The starting design was a 94-residue minibinder modeled against a leucine-rich repeat domain-containing protein from Bacteroidota. It lay with its first helix across a group of target loops, while its first strand and second helix made contacts on the flanks.

The target had the sequence: MTEQQLKKGYWHVDKESKLPNQVISLVDDYLPAERLRLLITQTHLSPYQQKKNYEHWCEILPSLSEVKTLYLPSKVNQKIFDAVCQMPNLEGLHIKWSGIKKLDSLVNLKKLKHFYLGSSSQVQSIEVFTELSNLESLETENLKLISDFSAIAKLQQLQGLGINGSMWTAQKIDSLEPIRNLKELKYLSLRNSQIKDKSFDPILGLQQLVRFDSSWNYPESEFDKLKTMANLRYGNIQTSGKEIWS

The binder began as: MKKIKLKFTIIDENGEEKEVKLIVETDKDEDDVKDFLDADIKEEEPENLSMLSVIFSQDAYEFEAKIKATYEGKVYVFEYDKETGEVKKYEEEN

Structure prediction before any mutation:
Amino acid sequence: MTEQQLKKGYWHVDKESKLPNQVISLVDDYLPAERLRLLITQTHLSPYQQKKNYEHWCEILPSLSEVKTLYLPSKVNQKIFDAVCQMPNLEGLHIKWSGIKKLDSLVNLKKLKHFYLGSSSQVQSIEVFTELSNLESLETENLKLISDFSAIAKLQQLQGLGINGSMWTAQKIDSLEPIRNLKELKYLSLRNSQIKDKSFDPILGLQQLVRFDSSWNYPESEFDKLKTMANLRYGNIQTSGKEIWS
Amino acid sequence: MKKIKLKFTIIDENGEEKEVKLIVETDKDEDDVKDFLDADIKEEEPENLSMLSVIFSQDAYEFEAKIKATYEGKVYVFEYDKETGEVKKYEEEN
């Protein structure tokens, strides 16, 4: 991750510097590209036309071998998700929000390095994350049905991690113990989270950590522990939008 | 029709925190409404009523909803019209 990515987050920098200007909605408008932004749902098409178009996208997505980074800025349903997971060369996947229930198809994305799963309150399991050994960044939002994040303990190459809640629902987290040995971690975000044991102890050994985002819903004594971390210099700890570490 | 009551804060053009209160009337799933709105606010980082109005018009259309937004002491209404398929926008009188 670059210094700017550590300061602002991987996907924030990627969107500002590399994101295509145009969102493509119709299959006929597709031009081969390494970076693709698709509006497949939430279109102004008739229900029949939208269904035909999204079915057509699901048919062709597995063949789009040029695409390495995919942005989905509208609702991703299970059928679209499963089709996207058949794309052969994806390295980055950014989902704005979803009604996905099962993430199992992620196992097919053998080259996936960067995954953003925006508000996906219906996801039932993250066990598939144990299979994603090439992940360098993982950000999830509002996994309402998940509180056990043990699956991420196997992601030894992870450099960036976000486990965030929505504006109205705190992300339940049983414990940060799963991150204790993720020694490559440089970026950690826990915005609007609720850690059951309220302990930051697993963070203290993460010697490469540069950015920590959190809200002030934890004891001040836990934040005080982080002041001993030599590389920590960025973060947005408050919902007021002020950065404390920069 | 369900009534979903939501409240959140934006940072305006002057760096000041402003409260937004919403009442969303829809027959659609409450979690979908919340998930979409949360994603839009986080992505767009709206700083004023004009940017908020774009977001609320999208939500009203997507969820075939009537949205009442209270911002800076005024109530703005974004209402899906089933007959035209368009969103009507107006300020409600107090």
């Amino acid at each position: 991750m670059t210094e700017q990515q550590l300061k602002k987050g991987y996907w924030h920098v990627d969107k500002e510097s590399k994101l295509p200007n145009q969102v493509i909605s119709l299959v006929d408008d597709y031009l081969p590209a390494e970076r693709l932004r698709l509006l497949i749902t939430q279109t102004h098409l008739s229900p029949y036309q939208q269904k035909k178009n999204y079915e057509h996208w699901c048919e062709i997505l597995p063949s789009l071998s040029e695409v390495k980074t995919l942005y989905l800025p509208s609702k991703v349903n299970q059928k679209i998700f499963d089709a996207v997971c058949q794309m052969p060369n994806l390295e980055g996947l950014h989902i704005k929000w979803s009604g996905i229930k099962k993430l199992d198809s992620l196992v097919n994305l053998k080259k996936l390095k960067h995954f953003y799963l925006g508000s996906s309150s219906q996801v039932q399991s993250i066990e598939v994350f144990t299979e994603l050994s090439n992940l360098e960044s993982l950000e999830t939002e509002n996994l309402k049905l998940i509180s056990d994040f043990s699956a991420i303990a196997k992601l030894q190459q992870l450099q960036g991690l976000g486990i965030n809640g929505s504006m109205w629902t705190a992300q339940k987290i049983d414990s940060l113990e799963p991150i204790r040995n993720l020694k490559e971690l440089k970026y950690l975000s826990l915005r609007n989270s609720q850690i059951k044991d309220k302990s930051f102890d697993p963070i203290l050994g993460l010697q490469q950590l540069v950015r920590f985002d959190s809200s002030w819903n934890y004891p001040e004594s836990e934040f005080d522990k982080l002041k001993t971390m030599a590389n920590l210099r960025y973060g947005n700890i408050q919902t007021s939008g002020k950065e404390i570490w920069s | 029709m369900k009534k979903i009551k939501l409240k959140f804060t934006i940072i305006d053009e002057n760096g000041e925190e402003k409260e937004v209160k919403l009442i969303v009337e829809t027959d659609k799933d409450e979690d979908d409404v919340k998930d979409f709105l949360d994603a839009d606010i986080k992505e767009e980082e709206p700083e004023n009523l004009s940017m908020l109005s774009v977001i609320f018009s999208q939500d009203a259309y997507e969820f075939e909803a009537k949205i009442k937004a209270t911002y800076e002491g005024k109530v703005y209404v974004f209402e899906y019209d089933k007959e035209t398929g368009e969103v009507k926008k107006y300020e409600e009188e107090n």

On the first helix, binder Asp32, Asp35 and Phe36 rested against target Trp97, and Asp35 also hydrogen bonded to target Ser121 and Asn142. Binder Leu6, Phe8, Leu37 and Ile41 gathered around target Met167 and Trp168, while acidic side chains paired with target Lys75, Lys96 and Lys144. All structures and effects on binding described here were computed, and none was tested by experiment. Each variant was compared with the best design up to that point, termed the parent sequence.

The first variant combined isoleucine 41 to leucine with glutamate 62 to glutamine and was predicted to be severely damaging. In the parent, these residues had touched target Met167 and Gln42, respectively. The variant could not be placed reliably on the target, and neither conservative mutation could be singled out as the cause.

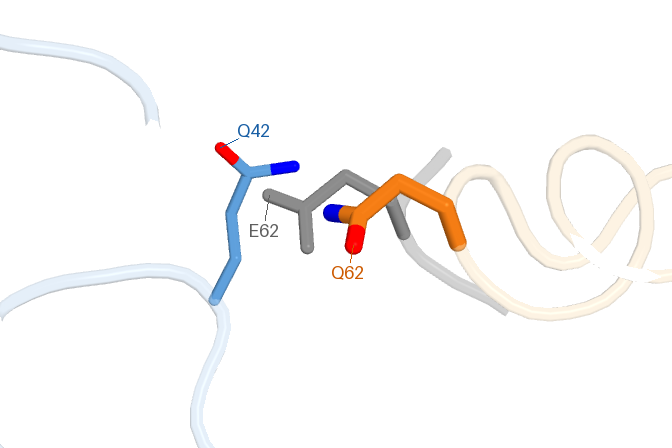
Glutamate 62 to glutamine beside target Gln42, with the old side chain in gray, the new one in orange and the target in blue. These views use one predicted model apiece and draw its polar contacts as dashes; the text goes by what most predictions agree on, which may be fewer bonds.

Mutating only glutamate 62 to aspartate was also predicted to be highly damaging, and no dependable binding mode emerged. Aspartate retains the charge but is one methylene shorter, suggesting that the second helix needed the longer side chain to reach target Gln42.

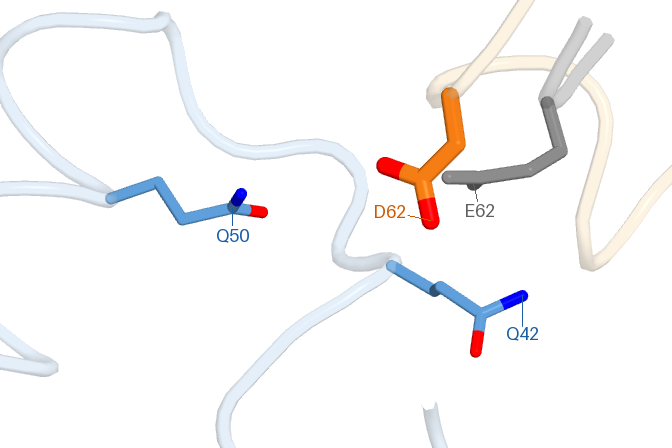
Glutamate 62 to aspartate, overlaid on the parent pose, with target Gln42 and Gln50.

Lysine 34 to glutamate, together with glutamate 62 to glutamine, was predicted to be advantageous. Binder Lys34 had rested on target Trp168, whereas Glu34 formed a salt bridge with target Lys144, plausibly replacing repulsion with attraction. Binder Gln62 stayed against target Gln42 and added a hydrogen bond to it. The individual contributions were not resolved by this variant, which became the parent sequence.

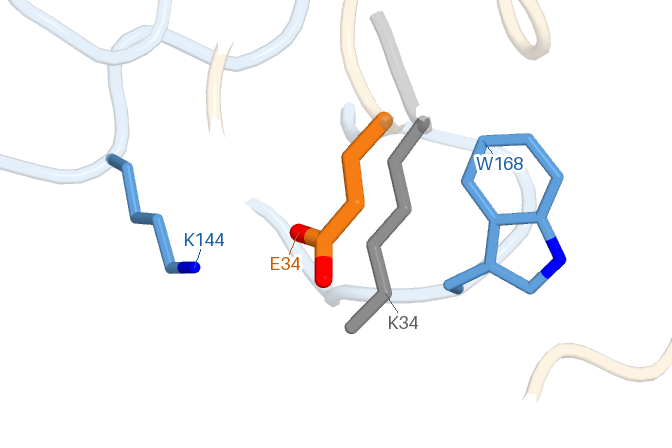
Lysine 34 to glutamate with target Lys144 and Trp168.

For aspartate 31 to leucine, the predicted effect was strongly damaging. Binder Asp31 had lain against target Gln122, and its replacement left the complex without a well-defined arrangement. A larger, hydrophobic side chain probably suited this polar edge poorly.

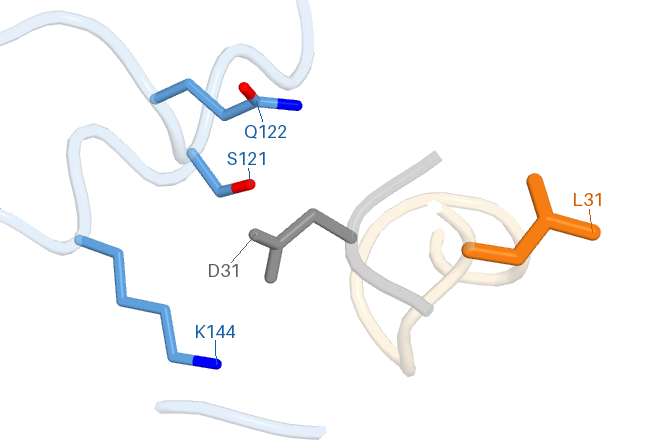
Aspartate 31 to leucine, overlaid on the parent pose, with target Ser121, Gln122 and Lys144.

Glutamine 58 to glutamate, in the second helix, was predicted to be advantageous and was carried forward. Neither side chain made a persistent contact with the target, and binder Gln62 lost its hydrogen bond to target Gln42. The contacts therefore did not explain the gain.

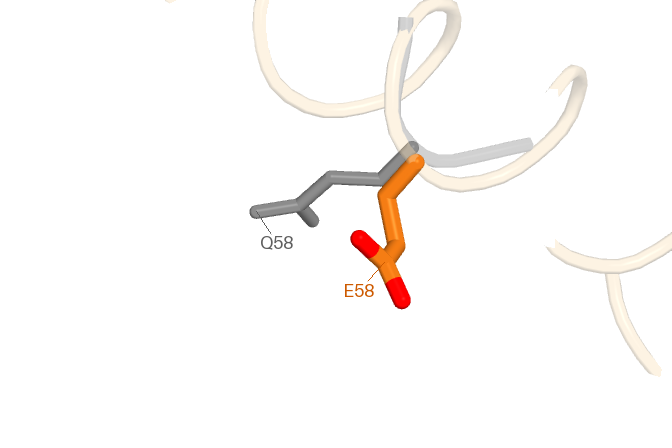
Glutamine 58 to glutamate, with no target residue near enough to be drawn.

A variant carrying leucine 37 to valine, isoleucine 41 to leucine and glutamate 43 to aspartate was predicted to be tolerated, with essentially no net change. Binder Val37 still met target Trp168, and Asp43 preserved the salt bridge to target Lys96. Binder Leu41 reached Trp168 as well as Met167 on the target, and Phe8 gained contact with Trp168, but the backbone hydrogen bond from binder Lys7 to that tryptophan disappeared. Each position had kept its chemical character, which may explain the neutral result. The parent sequence was retained.

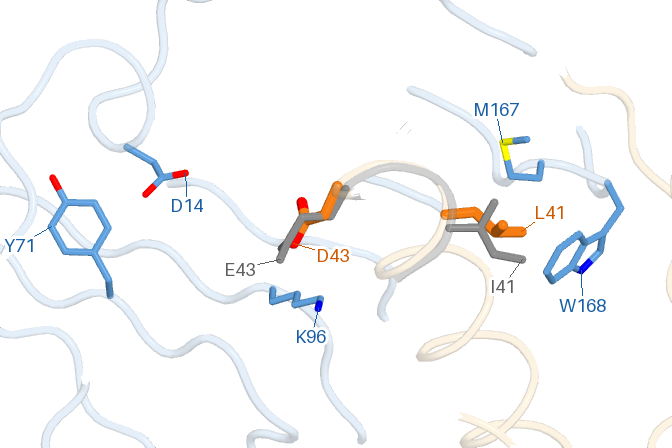
Glutamate 43 to aspartate and isoleucine 41 to leucine, with target residues including Lys96, Met167 and Trp168.

Glutamate 43 to phenylalanine was predicted to be very damaging, and the binder's position became uncertain. An aromatic ring cannot reproduce the glutamate's salt bridge with target Lys96. Given that aspartate had been accommodated, negative charge appeared to matter more here than exact length.

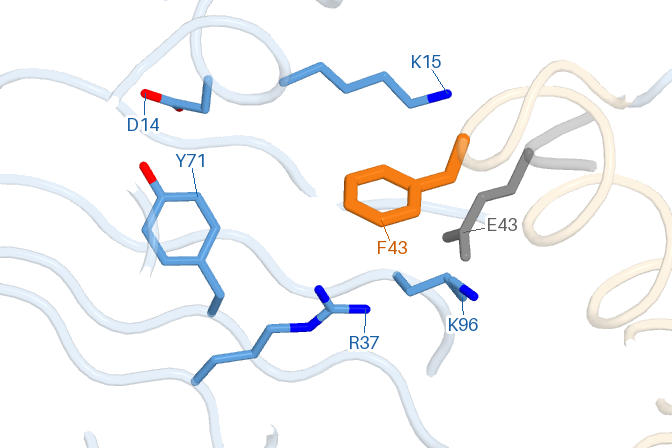
Glutamate 43 to phenylalanine near target Lys96, Tyr71 and Arg37.

Pairing phenylalanine 8 to tyrosine with aspartate 38 to glutamate gave a severely damaging prediction, without a credible docked structure. Binder Phe8 had contacted target Met167, while Asp38 had hydrogen bonded to target Ser119 and the Met167 backbone, close to the like-charged Glu141. Either a hydroxyl in the nonpolar cluster or a longer acid in this confined site could have been responsible.

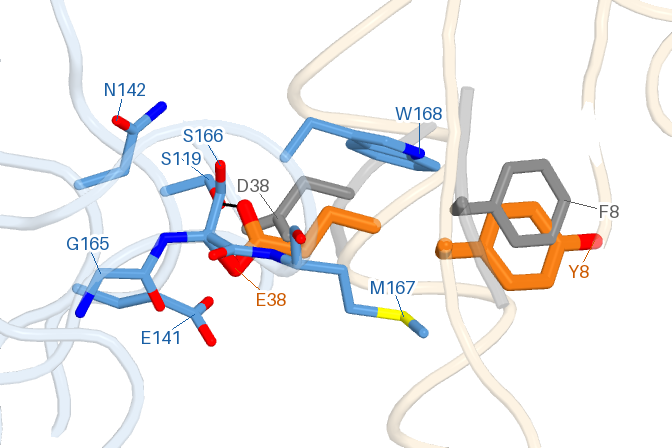
Aspartate 38 to glutamate and phenylalanine 8 to tyrosine, with target residues including Ser119, Glu141, Met167 and Trp168.

The combination of leucine 6 to aspartate, glutamate 34 to glutamine and isoleucine 41 to valine was likewise predicted to be highly damaging, and it yielded no trustworthy placement. It put a charge where leucine had met target Trp168, neutralized the partner of target Lys144 and shortened the side chain against target Met167. These possible costs could not be separated.

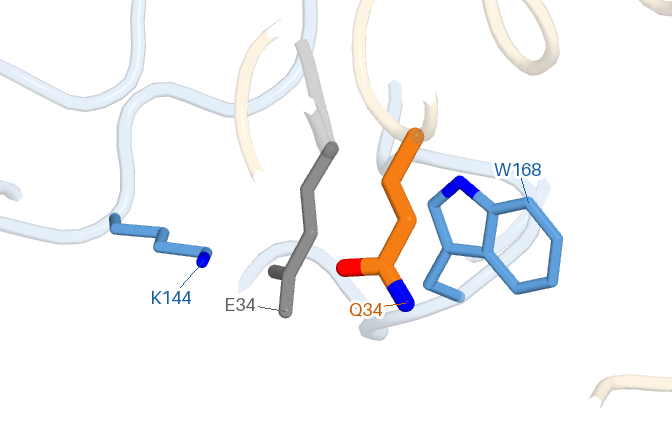
Glutamate 34 to glutamine with target Lys144 and Trp168.

Aspartate 38 to asparagine with glutamate 43 to tyrosine was predicted to be strongly damaging. The binder shifted, and Asn38 retained none of the aspartate's stable contacts. Binder Tyr43 lay against target Lys15, forming a backbone hydrogen bond, in place of the former pairing with target Lys96. The salt bridge from binder Glu34 to target Lys144 also vanished, so the disruption extended beyond the mutated sites.

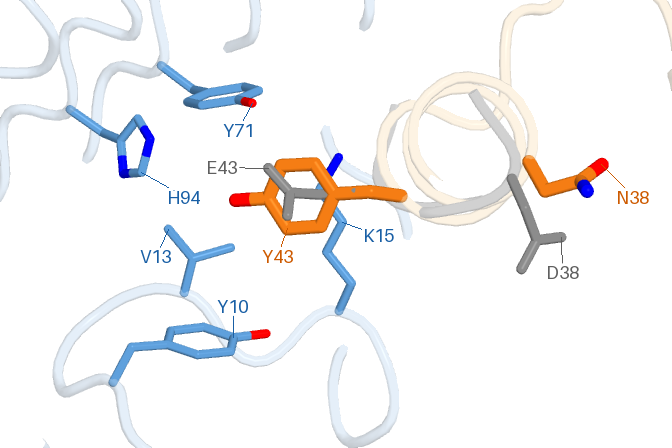
Glutamate 43 to tyrosine and aspartate 38 to asparagine, with the old binder overlaid on the new pose and target residues including Tyr10, Lys15 and Tyr71.

On its own, glutamate 34 to asparagine was predicted to be very damaging. Binder Asn34 still touched target Trp168 but lacked the salt bridge to target Lys144, and binder Asp31 lost contact with target Gln122. Contact with the tryptophan thus seemed insufficient without the glutamate's charge or reach.

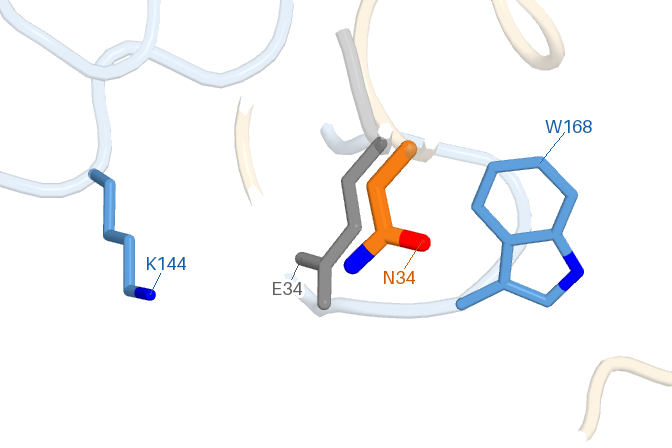
Glutamate 34 to asparagine with target Lys144 and Trp168.

A severely damaging effect was predicted for aspartate 32 to methionine, whose complex could not be modeled with confidence. The aspartate had formed a salt bridge with target Lys75, hydrogen bonded to target Gln122 and rested on target Trp97. Methionine could in principle cover the tryptophan, but would be a poor substitute in the polar interactions.

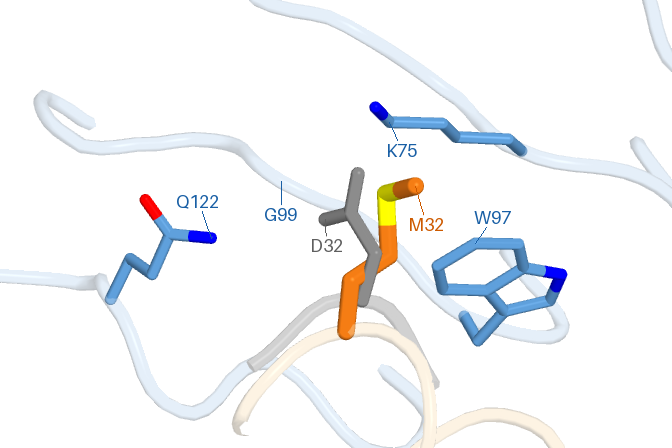
Aspartate 32 to methionine, overlaid on the parent pose, with target Lys75, Trp97 and Gln122.

Introducing aspartate 31 to serine, aspartate 40 to glutamate and isoleucine 41 to leucine was predicted to be advantageous, and this variant became the parent sequence. Binder Ser31 remained against target Gln122, Glu40 maintained the salt bridge to target Lys96, and Leu41 contacted both target Met167 and Trp168. Binder Phe8 gained contact with Trp168 and Gln62 recovered its hydrogen bond to target Gln42, while Lys7 lost its backbone bond. Much the same changes had accompanied the tolerated Leu41 variant, so they did not clearly account for the benefit, and no single mutation could be credited.

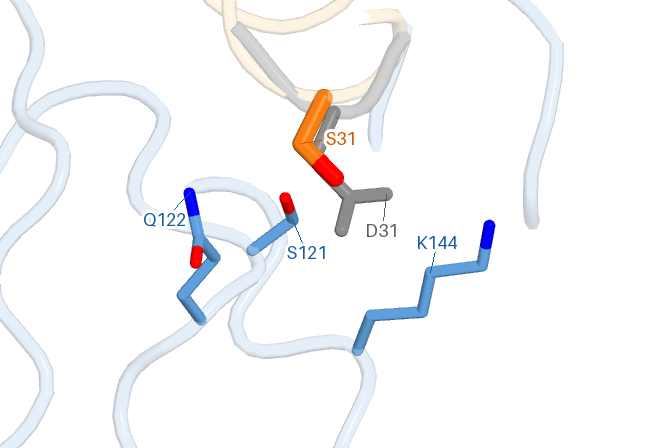
Aspartate 31 to serine with target Ser121, Gln122 and Lys144.

Aspartate 35 to threonine was predicted to be highly damaging, leaving no reliable model of the complex. Binder Asp35 had nestled between target Trp97 and the loop from Ser119 to Ser121, hydrogen bonding to Ser119, Ser121 and Asn142. A short, branched side chain with one hydroxyl probably could not sustain that network.

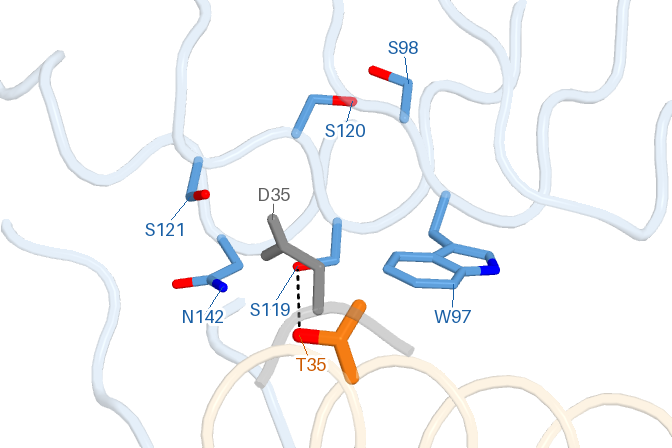
Aspartate 35 to threonine with target Trp97, Ser119, Ser121 and Asn142.

The prediction for aspartate 38 to serine was damaging, though less severely so. Binder Ser38 kept the hydrogen bond to the target Met167 backbone and gained one to target Glu141, but gave up the contacts with target Ser119 and Ser166. The aspartate's ability to bridge these loops apparently outweighed any penalty from the neighboring acid.

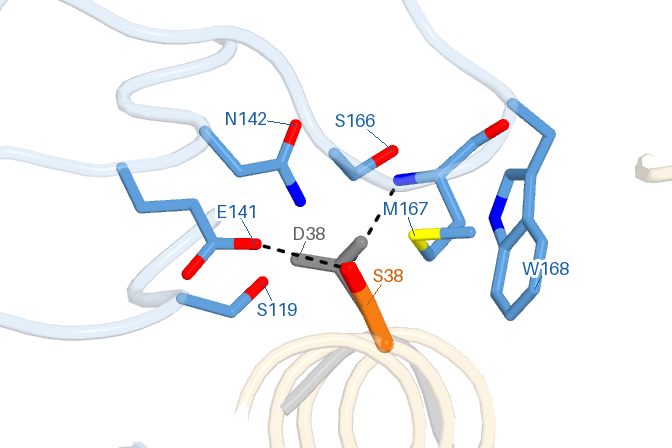
Aspartate 38 to serine with target Ser119, Glu141, Ser166 and Met167.

Aspartate 35 to glutamine was predicted to be damaging as well. Binder Gln35 preserved hydrogen bonds to target Ser119 and Ser121 but lost the one to Asn142, and binder Asp38 parted from Ser119. New peripheral contacts, including a salt bridge from binder Glu45 to target Lys15, did not compensate. The longer, neutral amide seemed to reproduce the central network only in part.

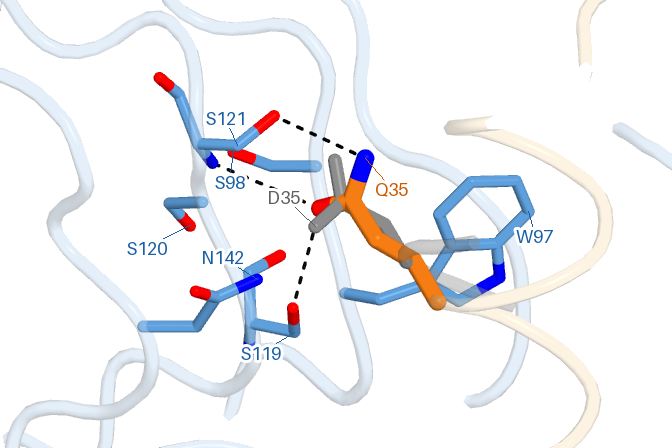
Aspartate 35 to glutamine with target Trp97, Ser119, Ser121 and Asn142.

Reverting glutamate 34 to lysine was predicted to be strongly damaging. Both side chains touched target Trp168, and the lysine variant added a backbone hydrogen bond there, but binder Asp35 lost some of its close fit against target Ser120 and Ser121. Although Glu34 showed no steady salt bridge in this parent, the result was consistent with a preference for negative charge near target Lys144.

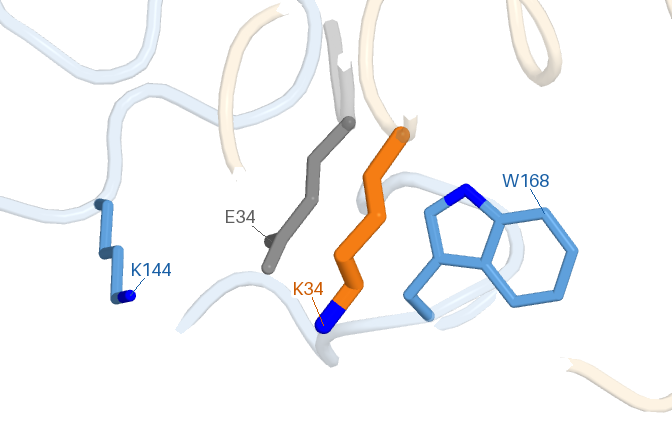
Glutamate 34 to lysine with target Lys144 and Trp168.

Glutamate 34 to isoleucine combined with aspartate 35 to asparagine was predicted to be very damaging. Binder Ile34 still lay against target Trp168, and Asn35 kept hydrogen bonds to target Ser119, Ser121 and Asn142, though not to the Ser121 backbone. Binder Glu40 also lost its salt bridge with target Lys96. Removing the adjacent negative charges may have loosened the helix's fit, but the effects of the two mutations were not distinguished.

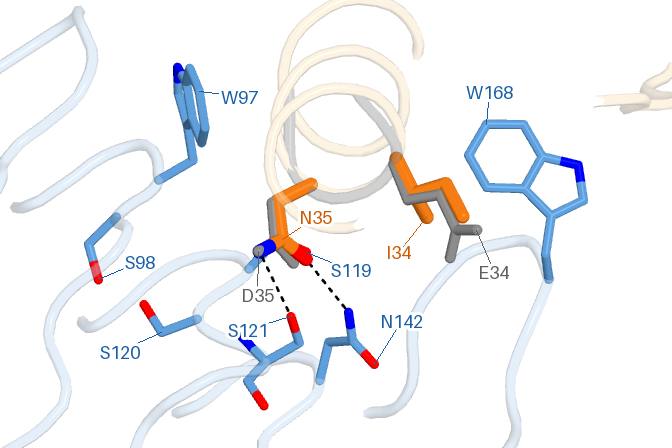
Aspartate 35 to asparagine and glutamate 34 to isoleucine, with target residues including Ser119, Ser121, Asn142 and Trp168.

The best design overall carried Ser31, Glu34, Glu40, Leu41, Glu58 and Gln62. It was predicted to be far superior to the starting design, and its interface was modeled with confidence.

Its sequence was: MKKIKLKFTIIDENGEEKEVKLIVETDKDESDVEDFLDAELKEEEPENLSMLSVIFSEDAYQFEAKIKATYEGKVYVFEYDKETGEVKKYEEEN

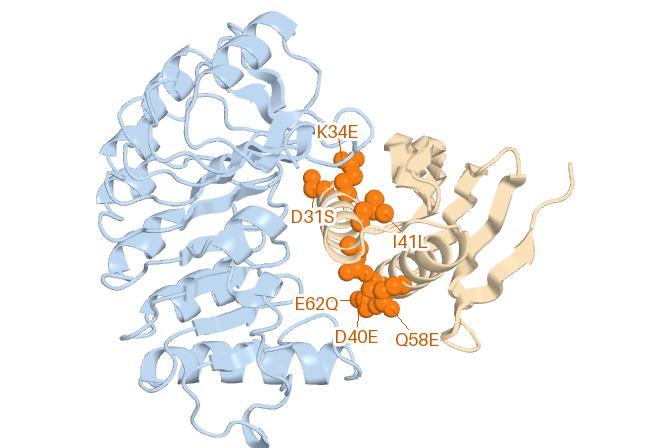
The final complex, with the target in pale blue, the binder in pale orange and the side chains that differ from the start as orange spheres.

Taken together, the predictions favored a binder whose first helix presented precisely placed acids. Aspartate was preferred at binder positions 35 and 38, where it hydrogen bonded into the target's serine-rich loop and the Met167 backbone. Binder Asp32, Glu34 and acids at 40 and 43 complemented target Lys75, Lys144 and Lys96, while binder Lys42 paired with target Glu141. Nonpolar side chains at binder positions 6, 8, 37 and 41 covered target Met167 and Trp168, and Phe36 lay against target Trp97. At the margins, the models favored a small polar residue at 31, glutamate at 58 for reasons that remained unclear, and a side chain at 62 long enough to reach target Gln42. They disfavored hydrophobic replacements at 31, 32 and 43, a neutral or positive residue at 34, and substitutions at 35 or 38, even those that preserved some hydrogen bonding.